# Engineering a minibinder for nitrogen regulatory protein P-II

The target is nitrogen regulatory protein P-II from Pseudomonadota: MTTPATKISIVAERFLLPQIERVLEAERVSGYSIFPGGGKGAHGIHPVDGASLVREFSIVKLEAVILDRPAAERIAEALARESFQRHSGIVWLESVEVVRAEKF

The starting minibinder is: ETILVAVAKIGDDIDYRPDTSEVRITFDQDSGILTFKYGNTTFFFNINGFRDDDDDDDEIDWFFYVNGVIISIQFIFDDDDGDFFVFLEIRDN

Folding the sequences together gives this model.
């Protein structure tokens, strides 16, 4: 038996993690996974040295499954409006089906 | 193994490229939030997070990789009108 749910995925600079966690916890999201990653930003038409610094493990991905789609949407909108206003980040929501719904 | 390629020009109107026919894009000019809806997936990001206030370059490229996901975002800004072009590619291996 499966239940509809929303998977939220958040890729952002590592230092934003406390802000992201606070937004998730305010919507009572208790279970999420965090993965280290990296990234690079660049400026200009042919960026040889880029305007942004590249550091390994400067990026994190956070994933969570949220049964309440409106809560997932509020989280995504809050992150985009507040946390990503001055710092790079992207969040996306995917419609999924889950097996053990009471755990979420 | 979802591959998304979305290309749009953002100005007074939003103009999609023909090869991205299933993508719906909205832009909130006040907040800077771009929303891309493709199939069962909706992406949110803020253009202001990818551009510094004192940045005078008209092209910005960002590249992220984490846990098998590669994200490439490119912005090209029009000097005169504040219009911009956005390219978003997400690969999941």
């Amino acid at each position: 038996m499966t239940t509809p749910a929303t998977k939220i995925s958040i890729v952002a600079e590592r230092f934003l993690l406390p802000q992201i966690e606070r937004v998730l916890e305010a919507e009572r999201v208790s279970g999420y996974s965090i993965f280290p990653g990296g990234g690079k930003g660049a400026h200009g038409i042919h960026p040889v040295d880029g305007a942004s610094l590249v550091r390994e493990f400067s990026i994190v991905k956070l994933e969570a499954v949220i049964l309440d789609r409106p809560a997932a949407e509020r989280i995504a909108e809050a992150l985009a409006r507040e946390s990503f206003q001055r710092h790079s980040g992207i969040v996306w929501l995917e419609s999924v089906e889950v097996v053990r719904a009471e755990k979420f | 193994e979802t591959i998304l390629v979305a290309v749009a020009k953002i100005g007074d109107d939003i103009d999609y490229r023909p090869d991205t026919s299933e993508v719906r894009i909205t832009f909130d000019q006040d907040s800077g939030i771009l929303t891309f809806k493709y199939g069962n997936t909706t992406f949110f990001f803020n253009i202001n997070g990818f551009r510094d206030d004192d940045d005078d370059d008209d092209e910005i490229d960002w590249f992220f990789y984490v846990n098998g996901v590669i994200i490439s975002i490119q912005f090209i800004f029009d000097d005169d009108d504040g219009d911009f072009f956005v390219f978003l590619e997400i690969r999941d291996n």

In the starting complex, binder strand 5 pairs with a target strand, T42 and F44 making backbone hydrogen bonds to target L93 and V91. Binder F43 and F45 rest on target W92 and I90, while binder F44 and I33 reach the target helix bearing A76, A80 and R81. The binder loop around G49 meets the target loop from F84 to S88, and binder strand 6 runs along target G38 to G44. All structures and effects described here come from computation, not experiment. Each mutant is built from the best design so far, the incumbent, and compared with it.

1. The T41V+N48F+D55F+F63W mutant is predicted to bind less tightly than the incumbent. Valine preserves the contacts of T41 with target W92 and E94, but phenylalanine cannot replace the hydrogen bond from D55 to target H43. Backbone bonds from binder positions 63 and 61 to target K40 and A42 also disappear. This loosening along strand 6 may explain the loss, and the starting design stays.

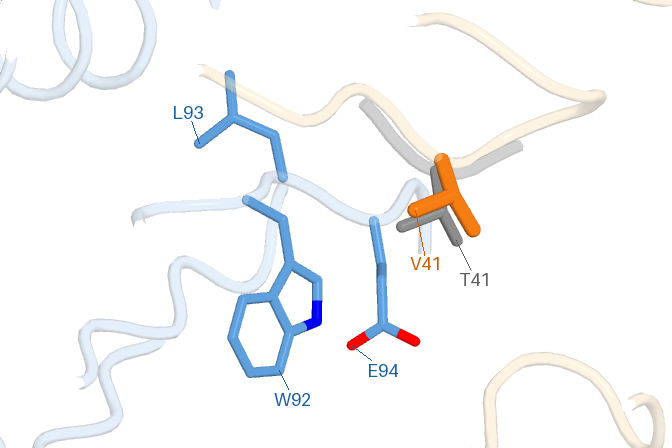
T41V is shown beside target W92, L93 and E94, with the old side chain gray, the new one orange and target residues blue. Throughout, dashed lines are the polar contacts of just the one model drawn; the text follows the consensus of the predictions, so the two can differ.

2. Of the incumbent and the G49A+F64L+N67G+I70D mutant, the better predicted binder is the incumbent. The binder shifts, and its residue 49 trades backbone bonds with target F84 and S88 for one with Q85. Binder residue 64 leaves target V11, I59 and S88 for I90 and W92, while contacts with target F35, G41, A42 and H43 lapse. No single mutation can be blamed for so broad a rearrangement.

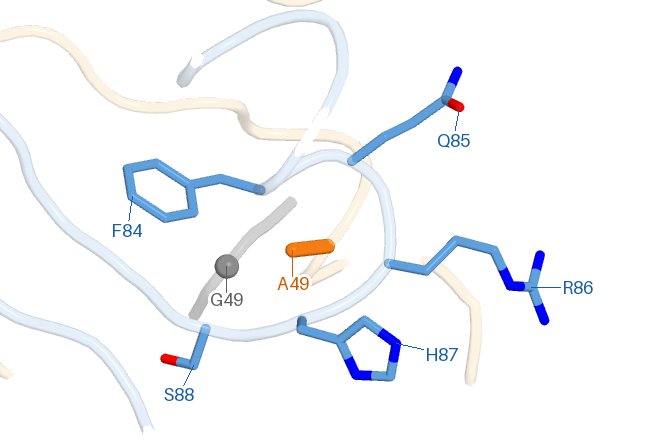
G49A is shown by target F84 to S88, with the old binder laid onto the new pose.

3. Our model suggests that F43H+F63P+F64I+I90M greatly hinders recognition of the target. Proline lacks the amide hydrogen used in strand pairing, a plausible reason why position 63 loses its backbone bond to target K40. In the shifted complex, binder I64 only grazes target I90. The new histidine still meets target W92, and binder M90 makes no lasting contact.

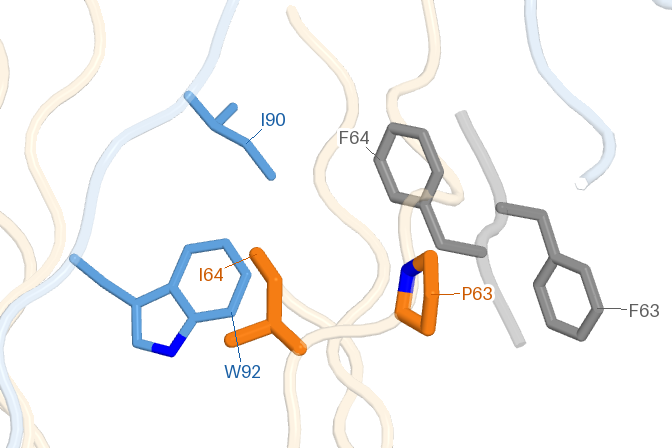
F64I and F63P are shown with target I90 and W92, the old binder overlaid on the new pose.

4. Here S31T+W62F+N67G raises predicted binding. Where W62 lay against target G41 and S88, the smaller phenylalanine sits on target I90. The binder resettles, bringing its F64 onto target I90 and W92 and bonding its G49 to the backbone of target Q85. Contacts with target F35 and H43 are given up, and binder T31 has no stable partner. Covering the hydrophobic patch with two rings may outweigh those losses. All three mutations are carried forward.

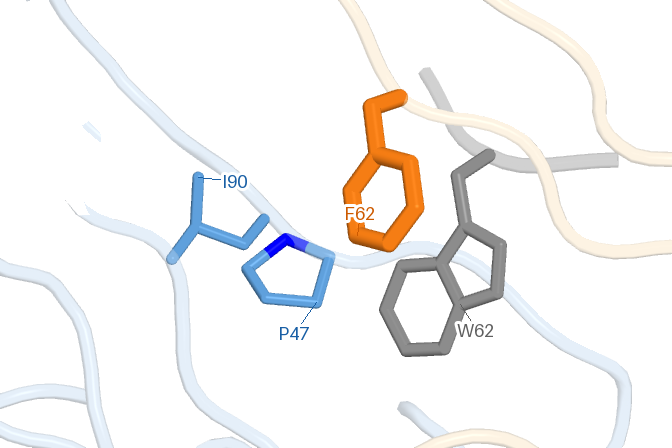
W62F is shown with target P47 and I90, the old binder overlaid on the new pose.

5. The binder bearing N40Q+F44Q+G49N+F62Q is expected to engage the target far less tightly than the incumbent does. No reliable complex emerges, so only the old contacts can guide us. Binder F44 lay among target A76, E77, V91 and L93, and binder F62 covered target I90. Polar glutamines are probably poor substitutes on these largely nonpolar surfaces, although the two loop mutations may also contribute.

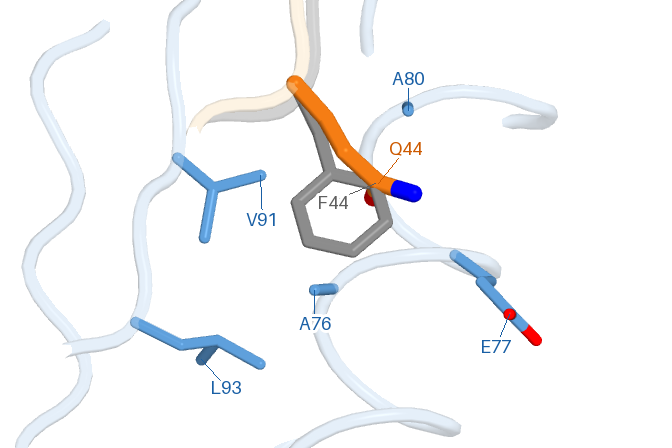
F44Q is shown among target A76, E77, V91 and L93, with the mutant laid onto the earlier pose.

6. If we introduce F43R+F50L+F62M, the prediction is much looser binding. Again the binder cannot be placed with confidence. The mutations remove the rings that met target W92, S88 and I90, respectively. Arginine can stack on tryptophan, but burying its charge is costly, and three more flexible side chains may define the binding surface less well.

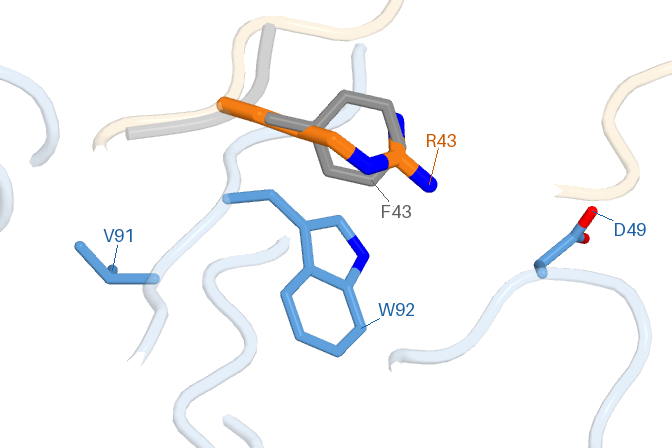
F43R is shown with target D49, V91 and W92.

7. The F45Y+D57N+V66I mutant is computed to bind far less tightly than the incumbent. The binder moves, with Y45 still on target I90, I66 only brushing target E94 where valine had rested, and N57 free of lasting contacts. An added hydroxyl or methyl group may crowd a close fit, but these modest contact changes do not explain so large a loss.

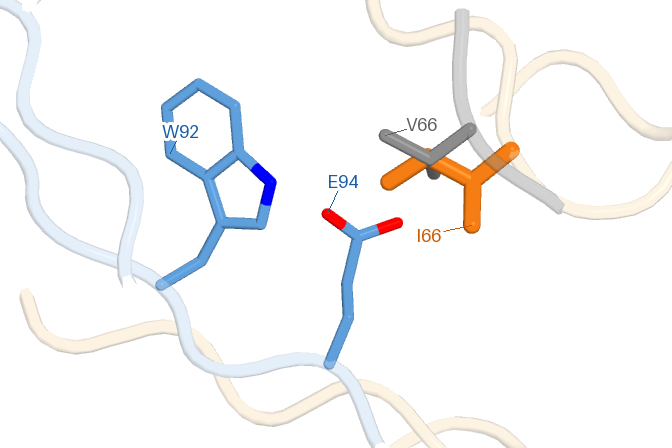
V66I is shown with target W92 and E94.

8. Between the incumbent and the I33Q+T41H+F62I+Y65T mutant, the model prefers the incumbent. Position 33 keeps target A80 but loses R81, position 41 keeps target E94 but loses W92, and isoleucine at 62 no longer holds target I90. As the binder shifts, its F64 also leaves target W92. New hydrogen bonds to target Q85 and S95 apparently do not repay the lost packing.

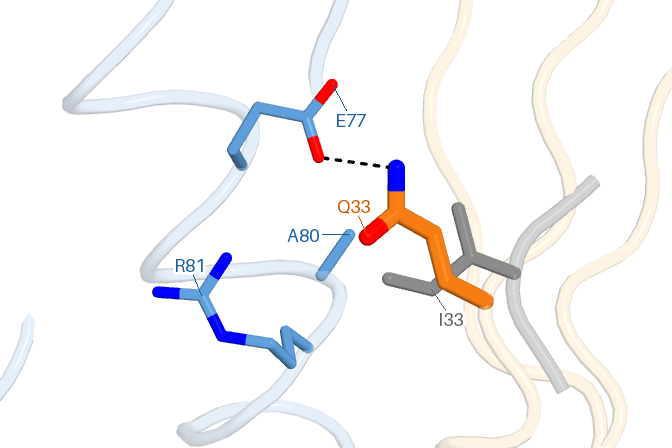
I33Q is shown with target E77, A80 and R81.

9. Our model suggests that F44Y+G49A+Y65E has little effect on recognition. Tyrosine reproduces the contacts of F44 with target A76, E77, V91 and L93, alanine keeps the backbone bond to target Q85, and position 65 remains unengaged. The site around binder residue 44 seems to accept either ring. With no gain, the incumbent stays.

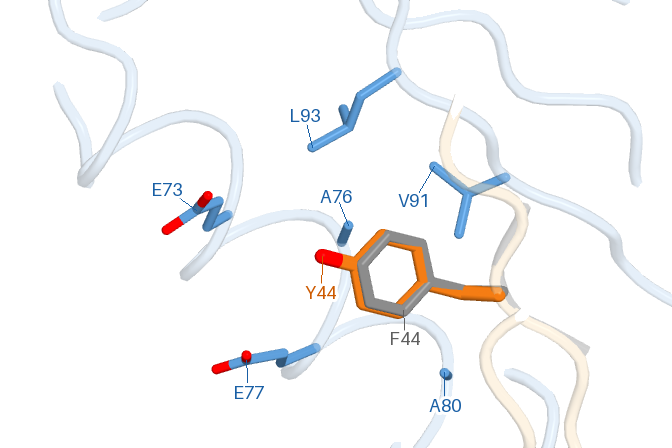
F44Y is shown among target E73, A76, E77, A80, V91 and L93.

10. Here G49A+D61M+F62L lowers predicted binding. Residue 49 loses its backbone bond to target Q85, leucine replaces the ring on target I90, and position 61 has no stable partner before or after. Because G49A is tolerated in mutant 9, suspicion falls on the smaller packing surface of leucine, though the mutations may act together.

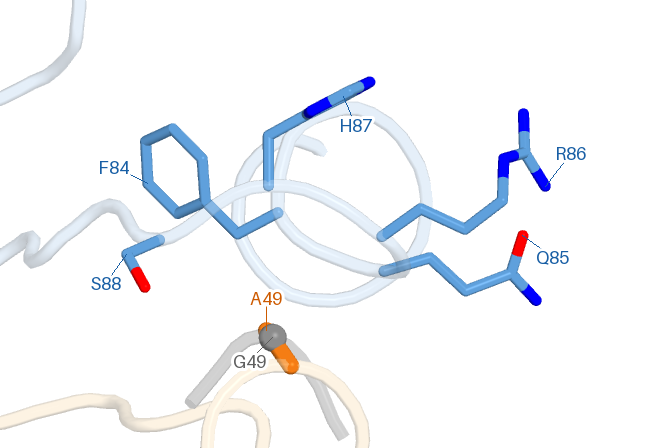
G49A is shown beside target F84 to S88.

11. The binder bearing F45W+F62L+F63W is modelled as engaging the target far less tightly than the incumbent does. W45 remains on target I90, but the binder shifts and its residue 62 leaves that side chain for target G41 and I45. Binder W63 gains packing and a backbone bond at target K40. The bulky indole at 45 may disturb the cluster around target I90 by more than these new contacts can offset.

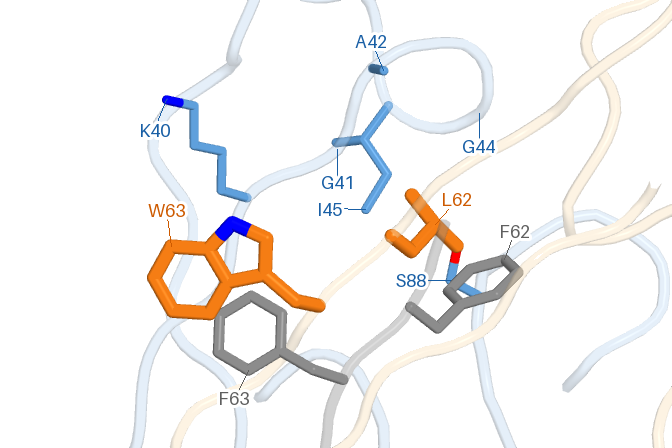
F62L and F63W are shown with target K40, G41 and I45, the old binder overlaid on the new pose.

12. If we introduce I33V+F43I+D61E+F63V, we can expect tighter binding. The smaller V33 and I43 retain their predecessors' contacts, the first with target A80 and R81 and the second with target W92. Binder E61 just reaches target H46, and binder V63 remains unengaged. Elsewhere, binder T31 meets target R81 and the G49 backbone bonds to target S88. Binder N40 switches its backbone bond from target S95 to R69, while binder T41 loses its packing. Valine and isoleucine favor strands, which may help, but no mutation is tested alone. All four enter the new incumbent.

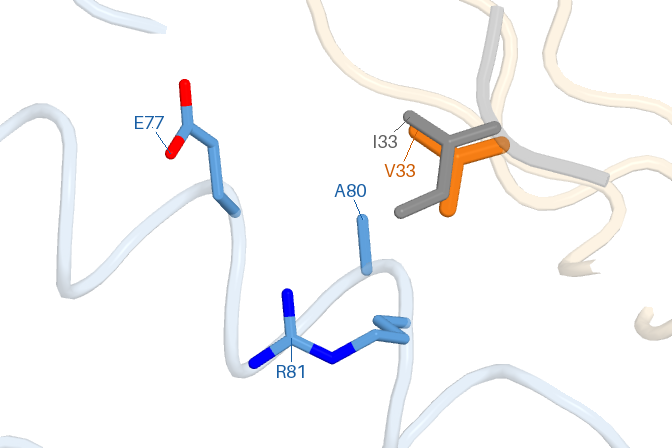
I33V is shown with target E77, A80 and R81.

13. The F44Y+G49A+I60G mutant is predicted to bind less tightly than the incumbent. Tyrosine keeps the contacts of F44, and residue 49 exchanges its bond to target S88 for one to Q85 while leaning on target H87. Glycine at 60 removes a glancing contact with target A42 and may make strand 6 more flexible. The first two mutations are tolerated in mutant 9, which points toward I60G, although the background has since changed.

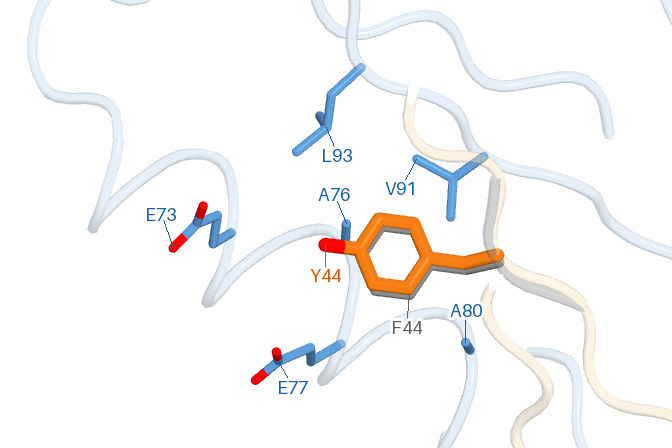
F44Y is shown with target A76, E77, V91 and L93.

14. Of the incumbent and the T41I+N46T+F50Y+D57F mutant, the better predicted binder is the incumbent, by a wide margin. Threonine preserves the hydrogen bond from position 46 to the backbone of target A80. Binder Y50 gains packing on target I45 and a bond to target G89, while binder positions 41 and 57 remain marginal or unengaged. Bonds to target R69 and S88 are lost, but others form, so the contacts leave the large decline unexplained.

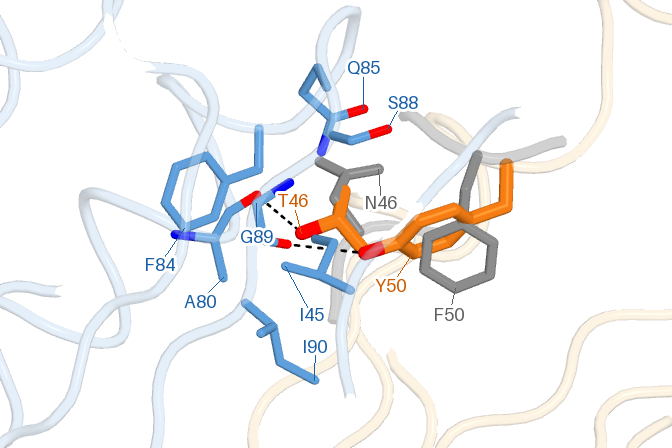
N46T and F50Y are shown with target I45, A80, F84, Q85 and G89.

15. Our model suggests that T41V+F44Y+V69M leaves recognition about the same. Valine skims target L93 and E94 as the similarly shaped threonine did, tyrosine occupies the site of F44, and position 69 has no lasting contact. Binder N40 returns its backbone bond from target R69 to S95 without evident cost. The incumbent is retained.

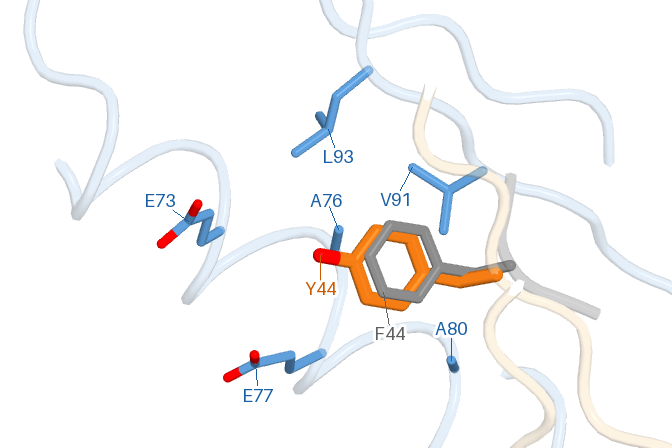
F44Y is shown near target E73, A76, E77, V91 and L93.

16. Here G49S+F62Y+V63D+F64E sharply lowers predicted binding. Glutamate at 64 still lies on target I90 and W92, but it puts a carboxylate where a nonpolar ring was, probably at a high cost in lost hydration. Binder Y62 keeps target I90 and adds G41, while binder residue 49 bonds to target Q85 instead of S88. Aspartate at 63 has no stable partner but may weaken the strand.

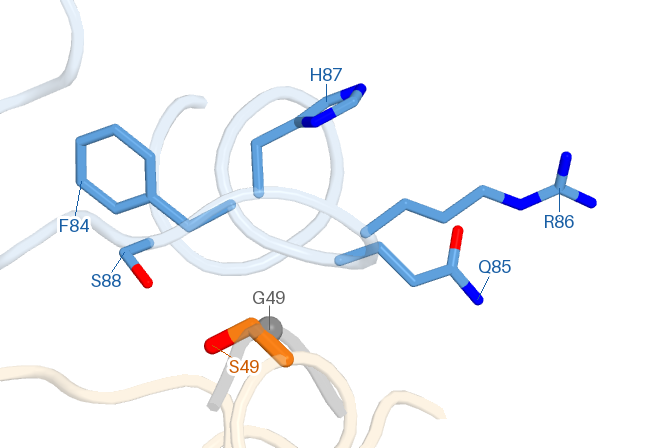
G49S is shown beside target F84 to S88.

17. The binder bearing I43L+F50I+V63Q+F64Y is expected to engage the target far less tightly than the incumbent does. Binder L43 now reaches target I90 as well as W92, and binder Y64 retains both, but F62 loses its hold on target I90. Contacts at binder positions 50 and 63 are unchanged. Altered branching and an added hydroxyl may upset the fit of the hydrophobic cluster.

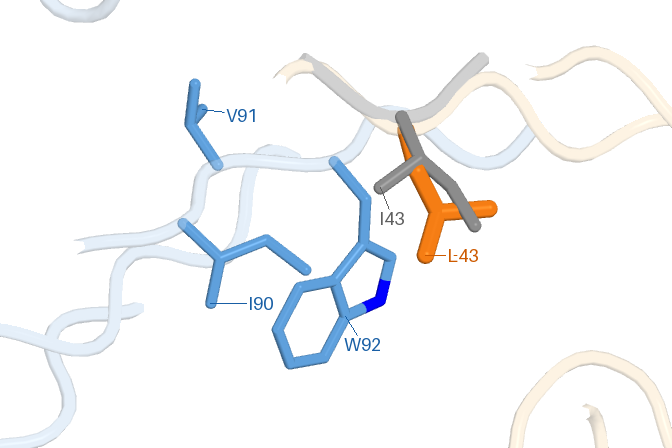
I43L is shown with target I90, V91 and W92.

18. If we introduce V33W+N46H+D57F+F62V, the model predicts much looser binding. It yields no dependable complex from which to read new contacts. Tryptophan may be too large for the place of V33 against target A80 and R81, and histidine may not reproduce the bond from N46 to target A80. Valine at 62 also offers less surface to target I90.

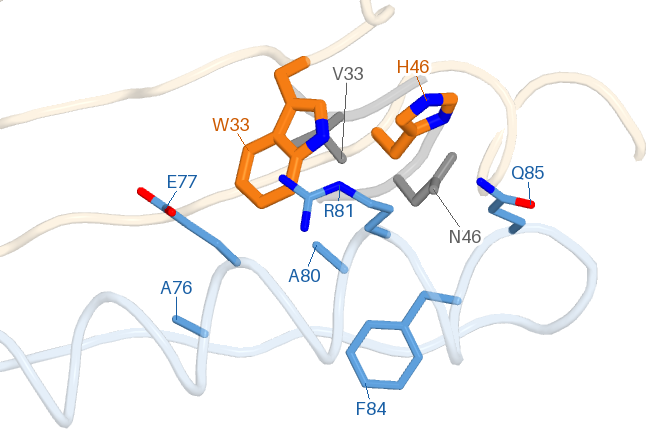
V33W and N46H are shown with target A80, R81, F84 and Q85.

19. The T41V+F44Y+R51Y mutant is computed to bind less tightly than the incumbent. Positions 41 and 44 keep their contacts, and binder N40 switches from target R69 to S95, all as in mutant 15. Having R51Y in place of V69M is the only difference, which suggests that binder R51 is useful. Neither arginine nor tyrosine holds the target there, so the contacts do not say why.

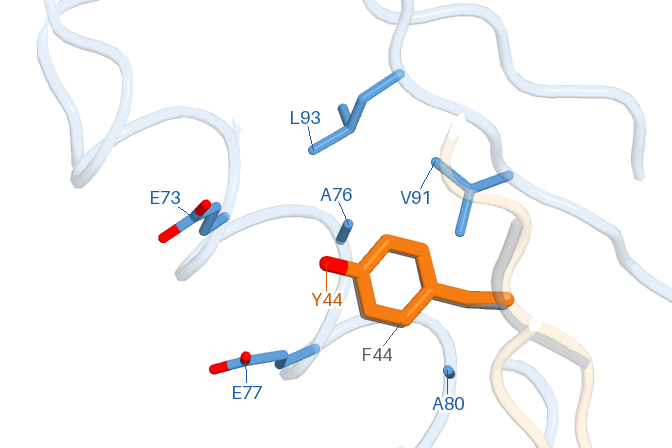
F44Y is shown with target A76, E77, A80, V91 and L93.

The best design overall is mutant 12, which carries S31T+I33V+F43I+D61E+W62F+F63V+N67G relative to the start. It is predicted to bind better than the starting design, and its interface is modelled with confidence.

Its sequence is: ETILVAVAKIGDDIDYRPDTSEVRITFDQDTGVLTFKYGNTTIFFNINGFRDDDDDDDEIEFVFYVGGVIISIQFIFDDDDGDFFVFLEIRDN

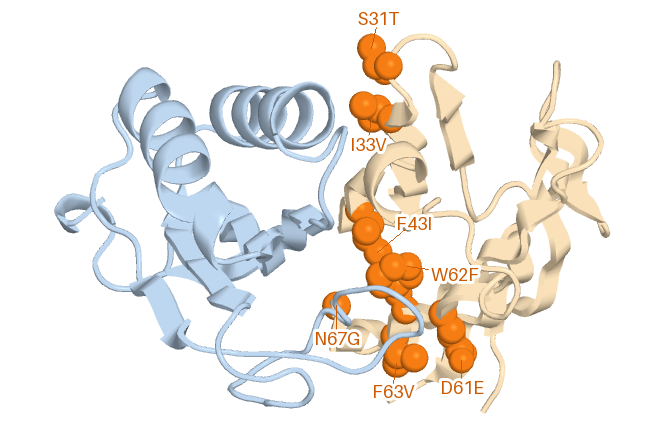
The final complex is shown with the target pale blue, the binder pale orange and side chains that differ from the start as orange spheres.

The predictions favor a binder that pairs its backbone with target V91 and L93, through positions 44 and 42, and covers target I90 and W92 with closely fitted nonpolar side chains. Binder F45, F62 and F64 gather on target I90, while binder I43 and F64 cover target W92. Position 44 suits an aromatic ring between the target's helix and strand, with tyrosine tolerated but offering no gain over phenylalanine. At the margins, the favored design has a compact hydrophobic residue at 33 against target A80 and R81, asparagine at 46 bonded to the target backbone, and glycine at 49 beside the target loop.

The predictions disfavor polar or charged residues in the hydrophobic cluster, replacement of the phenylalanines at 45, 62 and 64, and proline or glycine within strand 6. These lessons are inferred from mutations made in groups. Extra contacts at the periphery generally fail to improve predicted binding when the central packing is disturbed.